# Fitting a nanobody to a helix and a neighbouring strand

How can a binder cover a surface where charged and nonpolar side chains lie close together? Burying nonpolar groups is generally favourable, but a charge taken out of water needs a partner. That is the problem at this site on a stress-response A/B barrel domain-containing protein from Planctomycetota. All structures and outcomes here are computed, and none is measured in an assay.

Target sequence: MSLVHNVFFVLNDDSTTAQDQLVASCHKYLRDHPGVTFFAAGKRTSDLCRPVNDQEFHVGLHVIFDTREAHDVYQTAPDHLQFIEENKATWKSVRVCDTDA

Starting nanobody: EVQLVESGGGVVQPGRSLRLSCAASGFDFSIYSMHWVRQAPGKGLEWIGNIGFTGITNYNPSLKSLVTISRDDSTNTLYLQMNSLRAEDTAIYYCAREQPGSLSLDPLLAIDSWGKGTLVTVSS

The two are predicted to dock like this:
């Protein structure tokens, strides 16, 4: 059973430069982990703005793991910890939504 | 077994400086972010700051000018330097370890291990 790990970041500095830097950091540190079957990171799609579209985040991170174990290993992987260390001070809020698929 | 042992507390006069130490064992200190937290008599916990495993520090804005956090990974030791101590700095000072991979923006919710604390009393 796959685990779909979705993370939505709100930044203290919401400039395009700051958003691009976080996206680049996601690609640098989070893309290449054992058991990842899908990876995407990017800025919120600004022209999809129906009332049901959440407009309150800046960057989305989307990782699918083939097992729960792969997700759990990822959580303490050195690159994941480095990502947090370098970026956490820039976050105003973080929302995590995990689903079994 | 994770152990965090604070030392360097005691009675100090106002205006003096004090350095607290925290000896860490039972885990790979070099890959953990570490925190200092204090509790004044009759008060709640107050986060002082942290230091990441790369050496990046973050401080409680109200304390930033008064404290410096450092680490020595070769001795598994966390330090808190406090300057120009005042009576309101009287508290139990705790060393704390951050849960790896925590995304919590409340630093107190990110802590998974605590020391027993060392008492600092600032009194003339």
């Amino acid at each position: 059973m796959s685990l779909v790990h979705n993370v939505f970041f709100v930044l203290n500095d919401d400039s395009t430069t700051a958003q691009d830097q976080l996206v680049a950091s996601c690609h640098k540190y989070l893309r290449d982990h054992p058991g990842v079957t899908f990876f995407a990171a990017g800025k919120r799609t600004s022209d999809l703005c129906r009332p049901v579209n959440d407009q309150e985040f800046h960057v989305g991170l989307h990782v699918i793991f083939d097992t729960r174990e792969a997700h759990d290993v990822y959580q303490t992987a050195p690159d994941h910890l480095q990502f947090i260390e370098e970026n956490k001070a820039t976050w105003k809020s973080v929302r995590v939504c995990d689903t079994d698929a | 077994e994770v152990q965090l042992v604070e030392s360097g507390g005691g009675v100090v006069q106002p205006g003096r400086s004090l350095r607290l130490s925290c000896a860490a064992s039972g885990f790979d200190f070099s890959i953990y972010s570490m925190h200092w937290v204090r509790q004044a008599p009759g008060k709640g916990l107050e986060w002082i700051g942290n230091i990441g495993f790369t050496g990046i520090t973050n401080y409680n804005p109200s304390l930033k000018s008064l404290v410096t956090i450092s680490r020595d990974d070769s001795t598994n030791t966390l330090y808190l330097q406090m300057n120009s101590l005042r009576a309101e700095d009287t508290a139990i000072y705790y060393c704390a370890r951050e849960q790896p991979g925590s995304l919590s923006l409340d630093p107190l919710l990110a802590i998974d291990s605590w020391g027993k604390g060392t008492l600092v009393t600032v009194s003339s």

Numbering runs sequentially along each chain, without an antibody scheme. Initially, the nanobody's CDR2 lies against the target helix at Leu81 and Glu85, while CDR3 reaches from target Ile84 and Lys88 past Trp91 to the strand at Lys92–Val94. Each round makes one nanobody replacement in the running best.

## CDR3 beside target Lys88

Round 1. S102G replaces a serine that makes a backbone hydrogen bond with target Lys88. Which is predicted to bind more strongly, the variant or the running best?

Result: The running best, by far. The variant cannot be placed reliably on the target. Glycine may leave the loop too flexible to hold its shape.

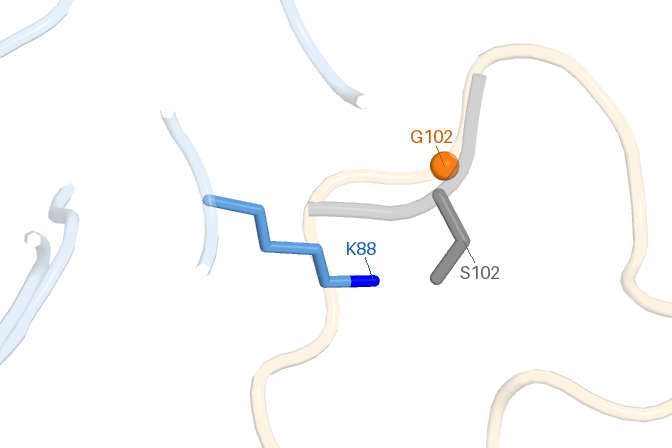
S102G beside target Lys88, with the old side chain in gray, the new in orange and target residues in blue. In every panel, a dashed line is a polar contact in that particular model; the text follows the consensus of the predictions, so the two can differ.

Round 2. Ser104 also has a backbone hydrogen bond with target Lys88. Does S104L raise predicted binding?

Result: It doesn't; modelled binding is about flat, and serine stays. Leucine keeps the bond, plausibly because it needs no particular side chain.

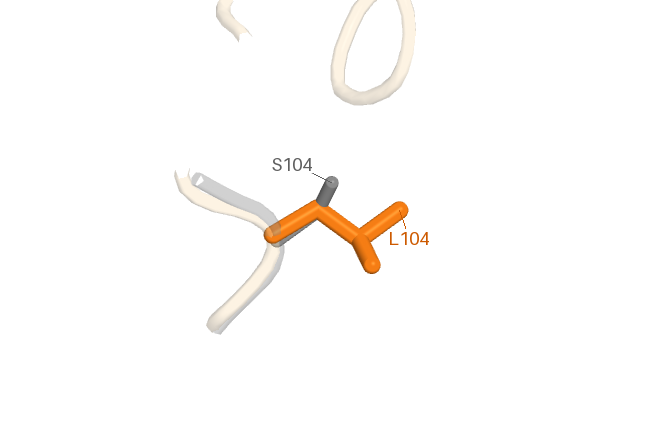
S104L, with no target residue near enough to draw.

## CDR2 against the helix

Round 3. Gly52 only grazes target Glu85. Is G52R expected to bind worse?

Result: Yes, far worse, with no dependable binding geometry. Arginine could in principle pair with glutamate, but probably lacks room here.

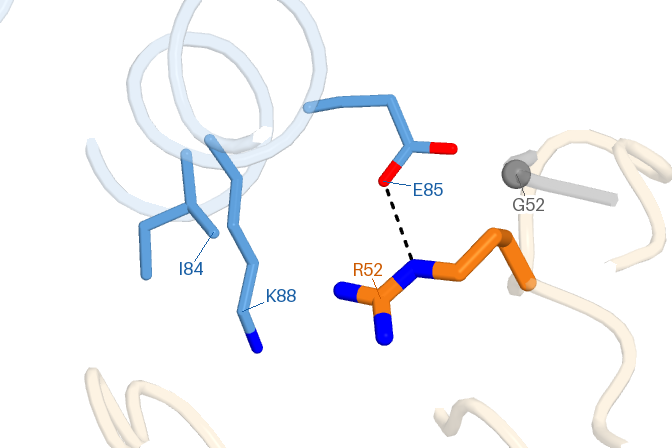
G52R with target Ile84, Glu85 and Lys88.

Round 4. Phe53 rests against target Leu81 and Glu85. Which predicted tag fits F53V: better, worse or tie?

Result: Worse. The variant's placement is uncertain, but valine is probably too short to cover the helix as the ring does.

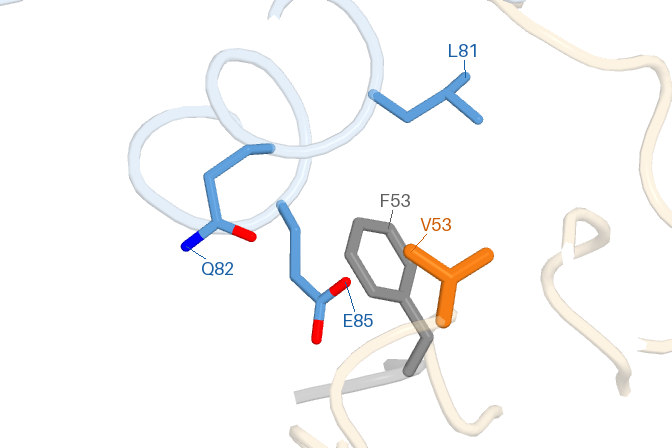
F53V with target Leu81, Gln82 and Glu85.

## CDR3 between helix and strand

Round 5. Leu103 nestles among target Ile84, Trp91 and Val94. True or false: L103D is predicted to outperform the running best?

Result: False; it is predicted to underperform badly, and no convincing complex emerges. Burying a carboxylate among nonpolar groups is likely costly.

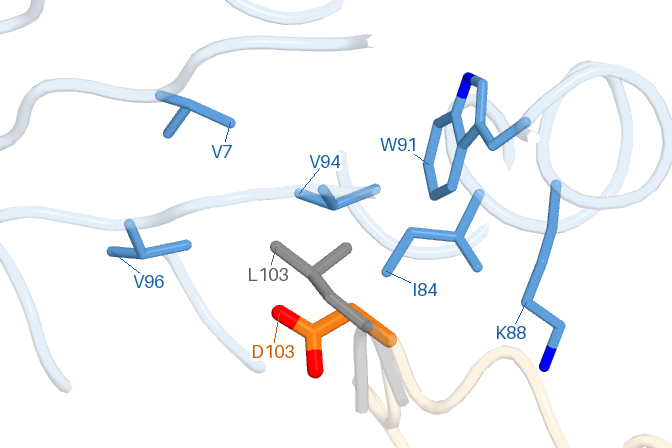
L103D with target Val7, Ile84, Lys88, Trp91, Val94 and Val96.

Round 6. L103N replaces the same leucine, beside target Ile84, Trp91 and Val94. Which ranks higher in predicted binding, this variant or the running best?

Result: The running best, by a wide margin. Neutral asparagine also leaves the complex undefined, suggesting that polarity is unwelcome even without charge.

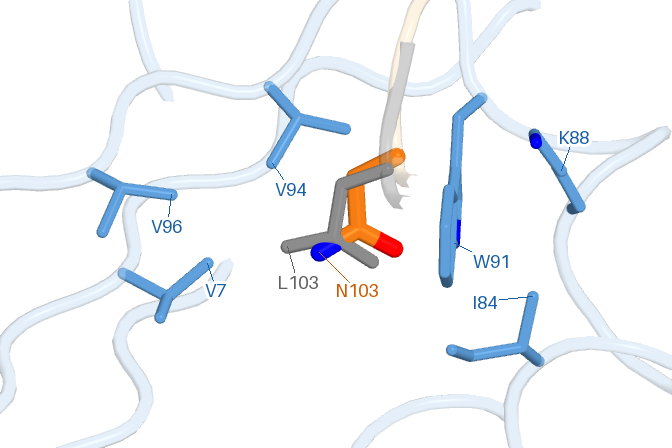
L103N laid onto the earlier design's pose, with target residues including Ile84, Trp91 and Val94.

## CDR3 along the helix

Round 7. Glu98 forms a salt bridge with target Lys88. Does E98D raise predicted binding?

Result: It doesn't; the prediction hardly moves, and glutamate stays. The shorter aspartate makes no lasting target contact, so the bridge seems to contribute little.

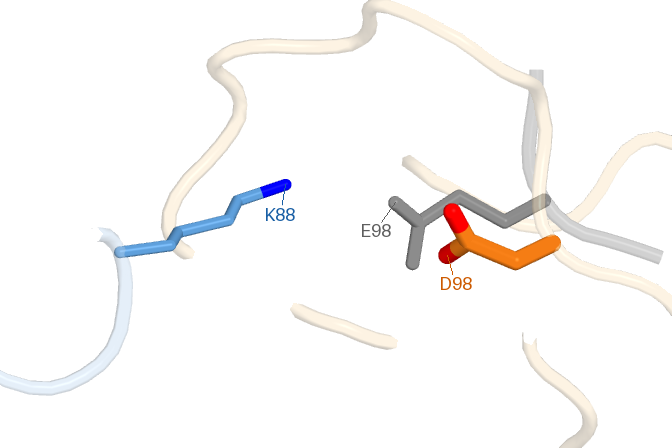
E98D with target Lys88.

Round 8. Pro100 lightly brushes target Gln75, Thr76 and Leu81. Is P100L expected to bind worse?

Result: No, better, and it becomes the running best. Leu100 settles against target Thr76 and Leu81, although binder Leu103 loses its contact with target Val94. The longer nonpolar side chain probably fills space that proline leaves open.

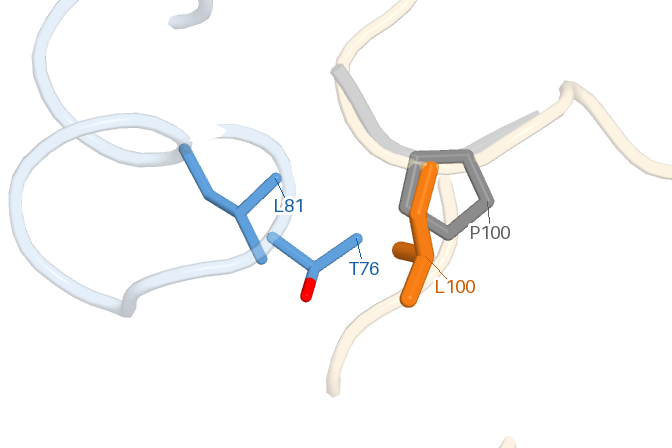
P100L with target Thr76 and Leu81.

## CDR2 around target Glu85

Round 9. F53K replaces the ring lying on target Leu81 and Glu85. Is the prediction better, worse or a tie?

Result: Worse. Lys53 still touches target Leu81, and makes a hydrogen bond with Gln82 and a backbone one with Glu85. These apparently fail to repay the loss of a broad nonpolar face.

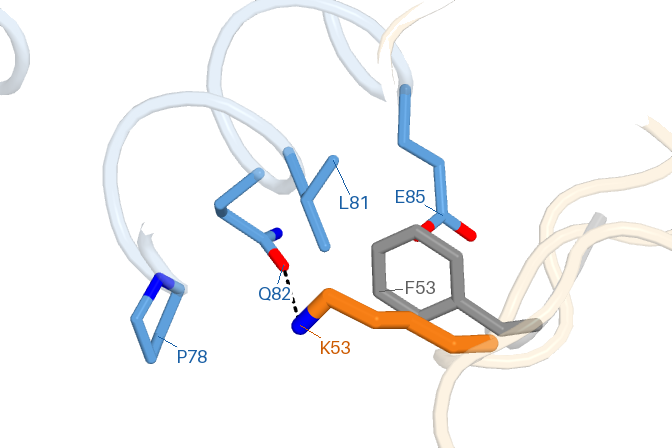
F53K with target Pro78, Leu81, Gln82 and Glu85.

Round 10. Gly55 has only marginal contact with target Glu85. True or false: G55P would outperform the running best in modelled binding?

Result: False; the two roughly tie, and glycine stays. Pro55 remains peripheral, while binder Ile56 gains a backbone hydrogen bond with target Glu85. The loop seems to tolerate stiffening without profiting.

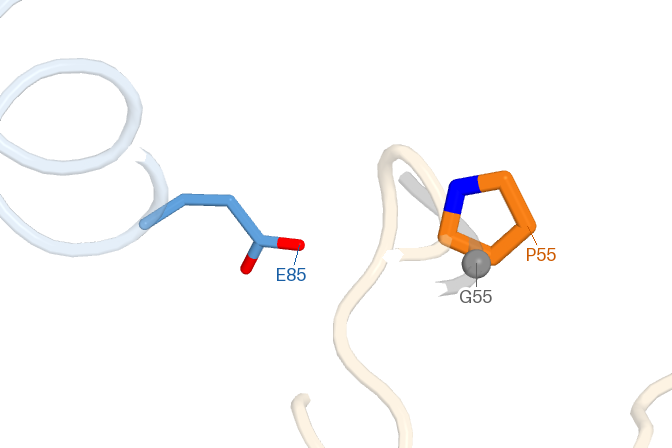
G55P with target Glu85.

Round 11. G52F replaces the glycine that just reaches target Glu85. Which is computed to bind more strongly, the variant or the running best?

Result: The running best, by a long way. As with arginine, no reliable arrangement appears. Two chemically different large residues faring alike points to crowding.

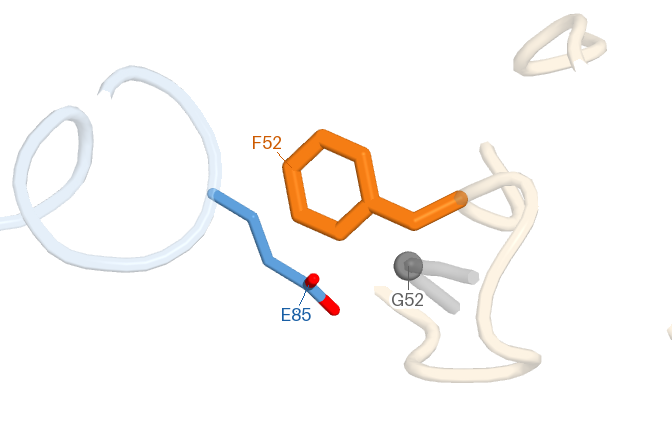
G52F with target Glu85.

Round 12. F53Y adds a hydroxyl to the ring covering target Leu81 and Glu85. Does it raise predicted binding?

Result: It doesn't; predicted binding drops sharply. The hydroxyl may clash or be buried without a partner, but there is no trustworthy structure to explain so large an effect.

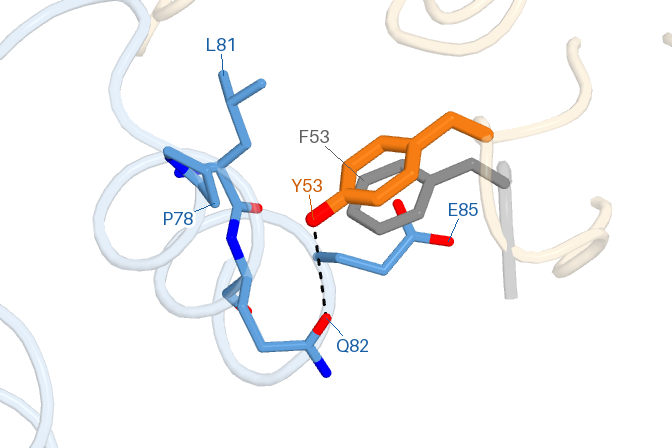
F53Y with target Pro78, Leu81, Gln82 and Glu85.

## CDR3 near the strand

Round 13. Leu105 lies against target Lys88, Trp91, Lys92 and Ser93. Is L105F expected to bind worse?

Result: Yes, much worse, and the nanobody's position is unresolved. The rigid ring is probably too bulky for this spot.

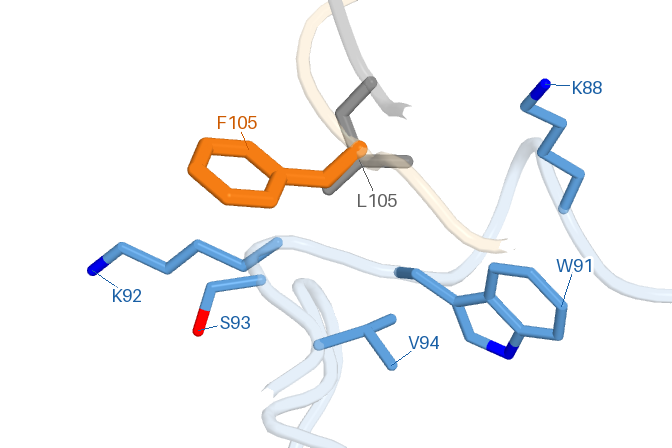
L105F with target Lys88, Trp91, Lys92, Ser93 and Val94.

Round 14. L105V shortens that leucine, which meets target Lys88 and Trp91–Ser93. Which predicted tag applies: better, worse or tie?

Result: Better, so L105V joins P100L in the running best. Val105 keeps target Trp91, Lys92 and Ser93 but releases Lys88. Binder Ser104 loses its backbone bond with that lysine, while binder Leu103 regains target Val94. A smaller nonpolar residue may let the loop seat more comfortably.

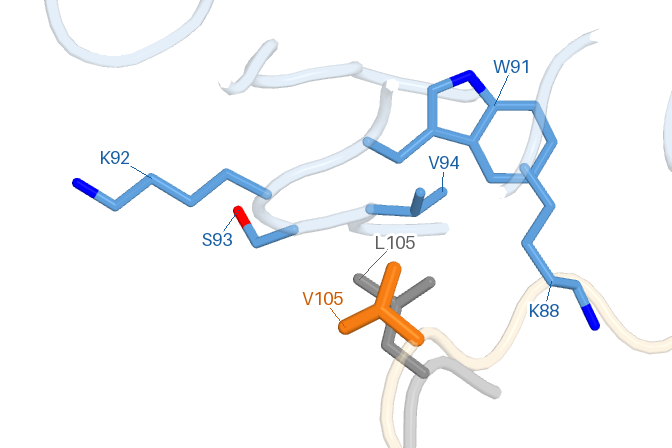
L105V with target Lys88, Trp91, Lys92, Ser93 and Val94.

Round 15. Ser104 now only skims target Lys88. True or false: S104E is predicted to outperform the running best?

Result: True, and it is carried forward. Glu104 restores the backbone hydrogen bond with target Lys88. Its negative charge may also suit the nearby target lysines, though no salt bridge appears. Leucine's earlier tie fits this reading, since it adds no charge and that design already has the bond.

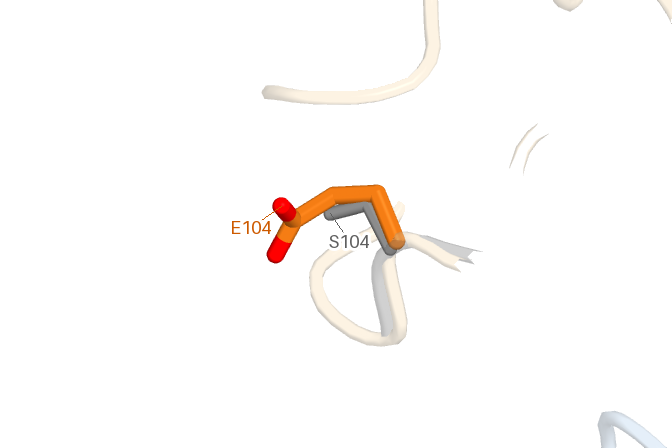
S104E, with no target residue within drawing distance.

## The helix and strand contacts

Round 16. Thr54 presses against target Glu85 and hydrogen-bonds with it through both side chain and backbone. Which is predicted to bind more strongly, T54V or the running best?

Result: Neither; they look equivalent, and threonine stays. Valine loses the hydroxyl's bond but keeps the other contacts. Binder Gly55 and Ile56 gain backbone bonds with target Glu85, and binder Phe53 reaches target Gln82, while binder Leu103 loses a contact it has with target Val7. These changes may cancel.

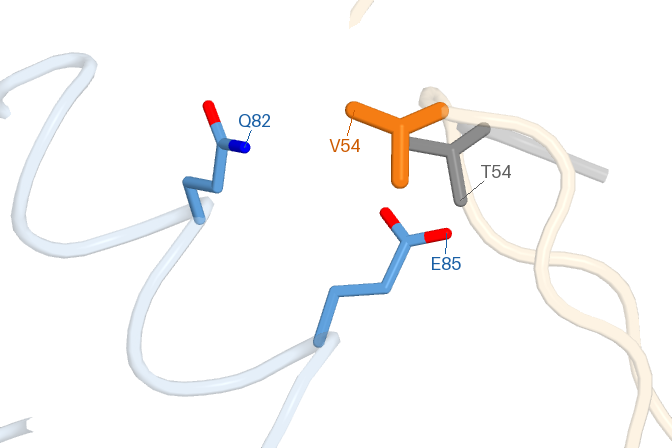
T54V with target Gln82 and Glu85.

Round 17. Val105 sits against target Trp91, Lys92 and Ser93. Does V105D raise predicted binding?

Result: It doesn't; modelled binding falls steeply. Asp105 keeps target Lys92 and Ser93 but loses Trp91. A carboxylate is probably a poor substitute for nonpolar contact with the tryptophan.

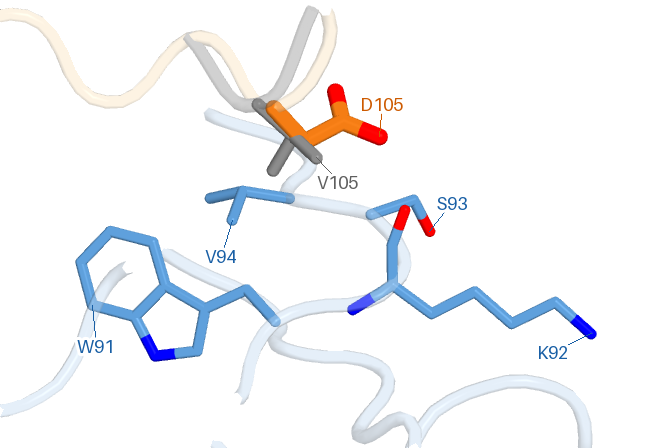
V105D with target Trp91, Lys92, Ser93 and Val94.

## The whole interface

The overall best is P100L/S104E/L105V, predicted to bind far better than the start.

Final sequence: EVQLVESGGGVVQPGRSLRLSCAASGFDFSIYSMHWVRQAPGKGLEWIGNIGFTGITNYNPSLKSLVTISRDDSTNTLYLQMNSLRAEDTAIYYCAREQLGSLEVDPLLAIDSWGKGTLVTVSS

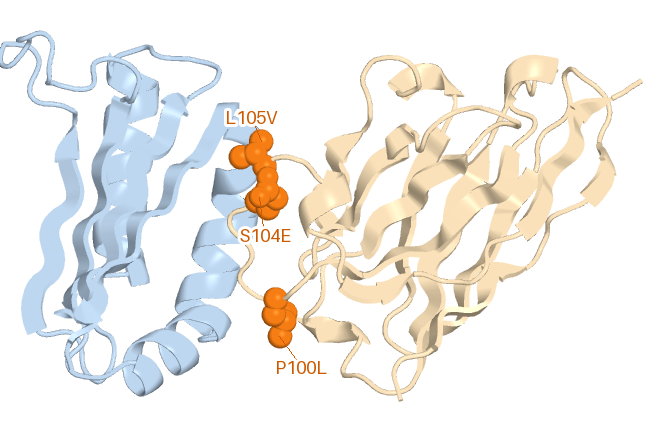
The final complex, with the target pale blue, the nanobody pale orange and the side chains of P100L/S104E/L105V as orange spheres.

The predictions favor nonpolar side chains of well-matched size at four binder positions. Phe53 covers target Leu81 and Glu85, and Leu100 meets target Thr76 and Leu81. Leu103 sits among target Val7, Ile84, Trp91 and Val94, while compact Val105 lies along target Trp91–Ser93.

Around these, they favor glycine at binder position 52, and Ser102 and Glu104 making backbone hydrogen bonds with target Lys88. Binder positions 54, 55 and 98 each tolerate the one replacement tried.

They argue against bulk at binder position 52, glycine at 102, polar residues at 103, and a ring or negative charge at 105. At 53 they prefer phenylalanine to valine, lysine and even tyrosine, and lysine's extra hydrogen bonds do not make up for the missing ring.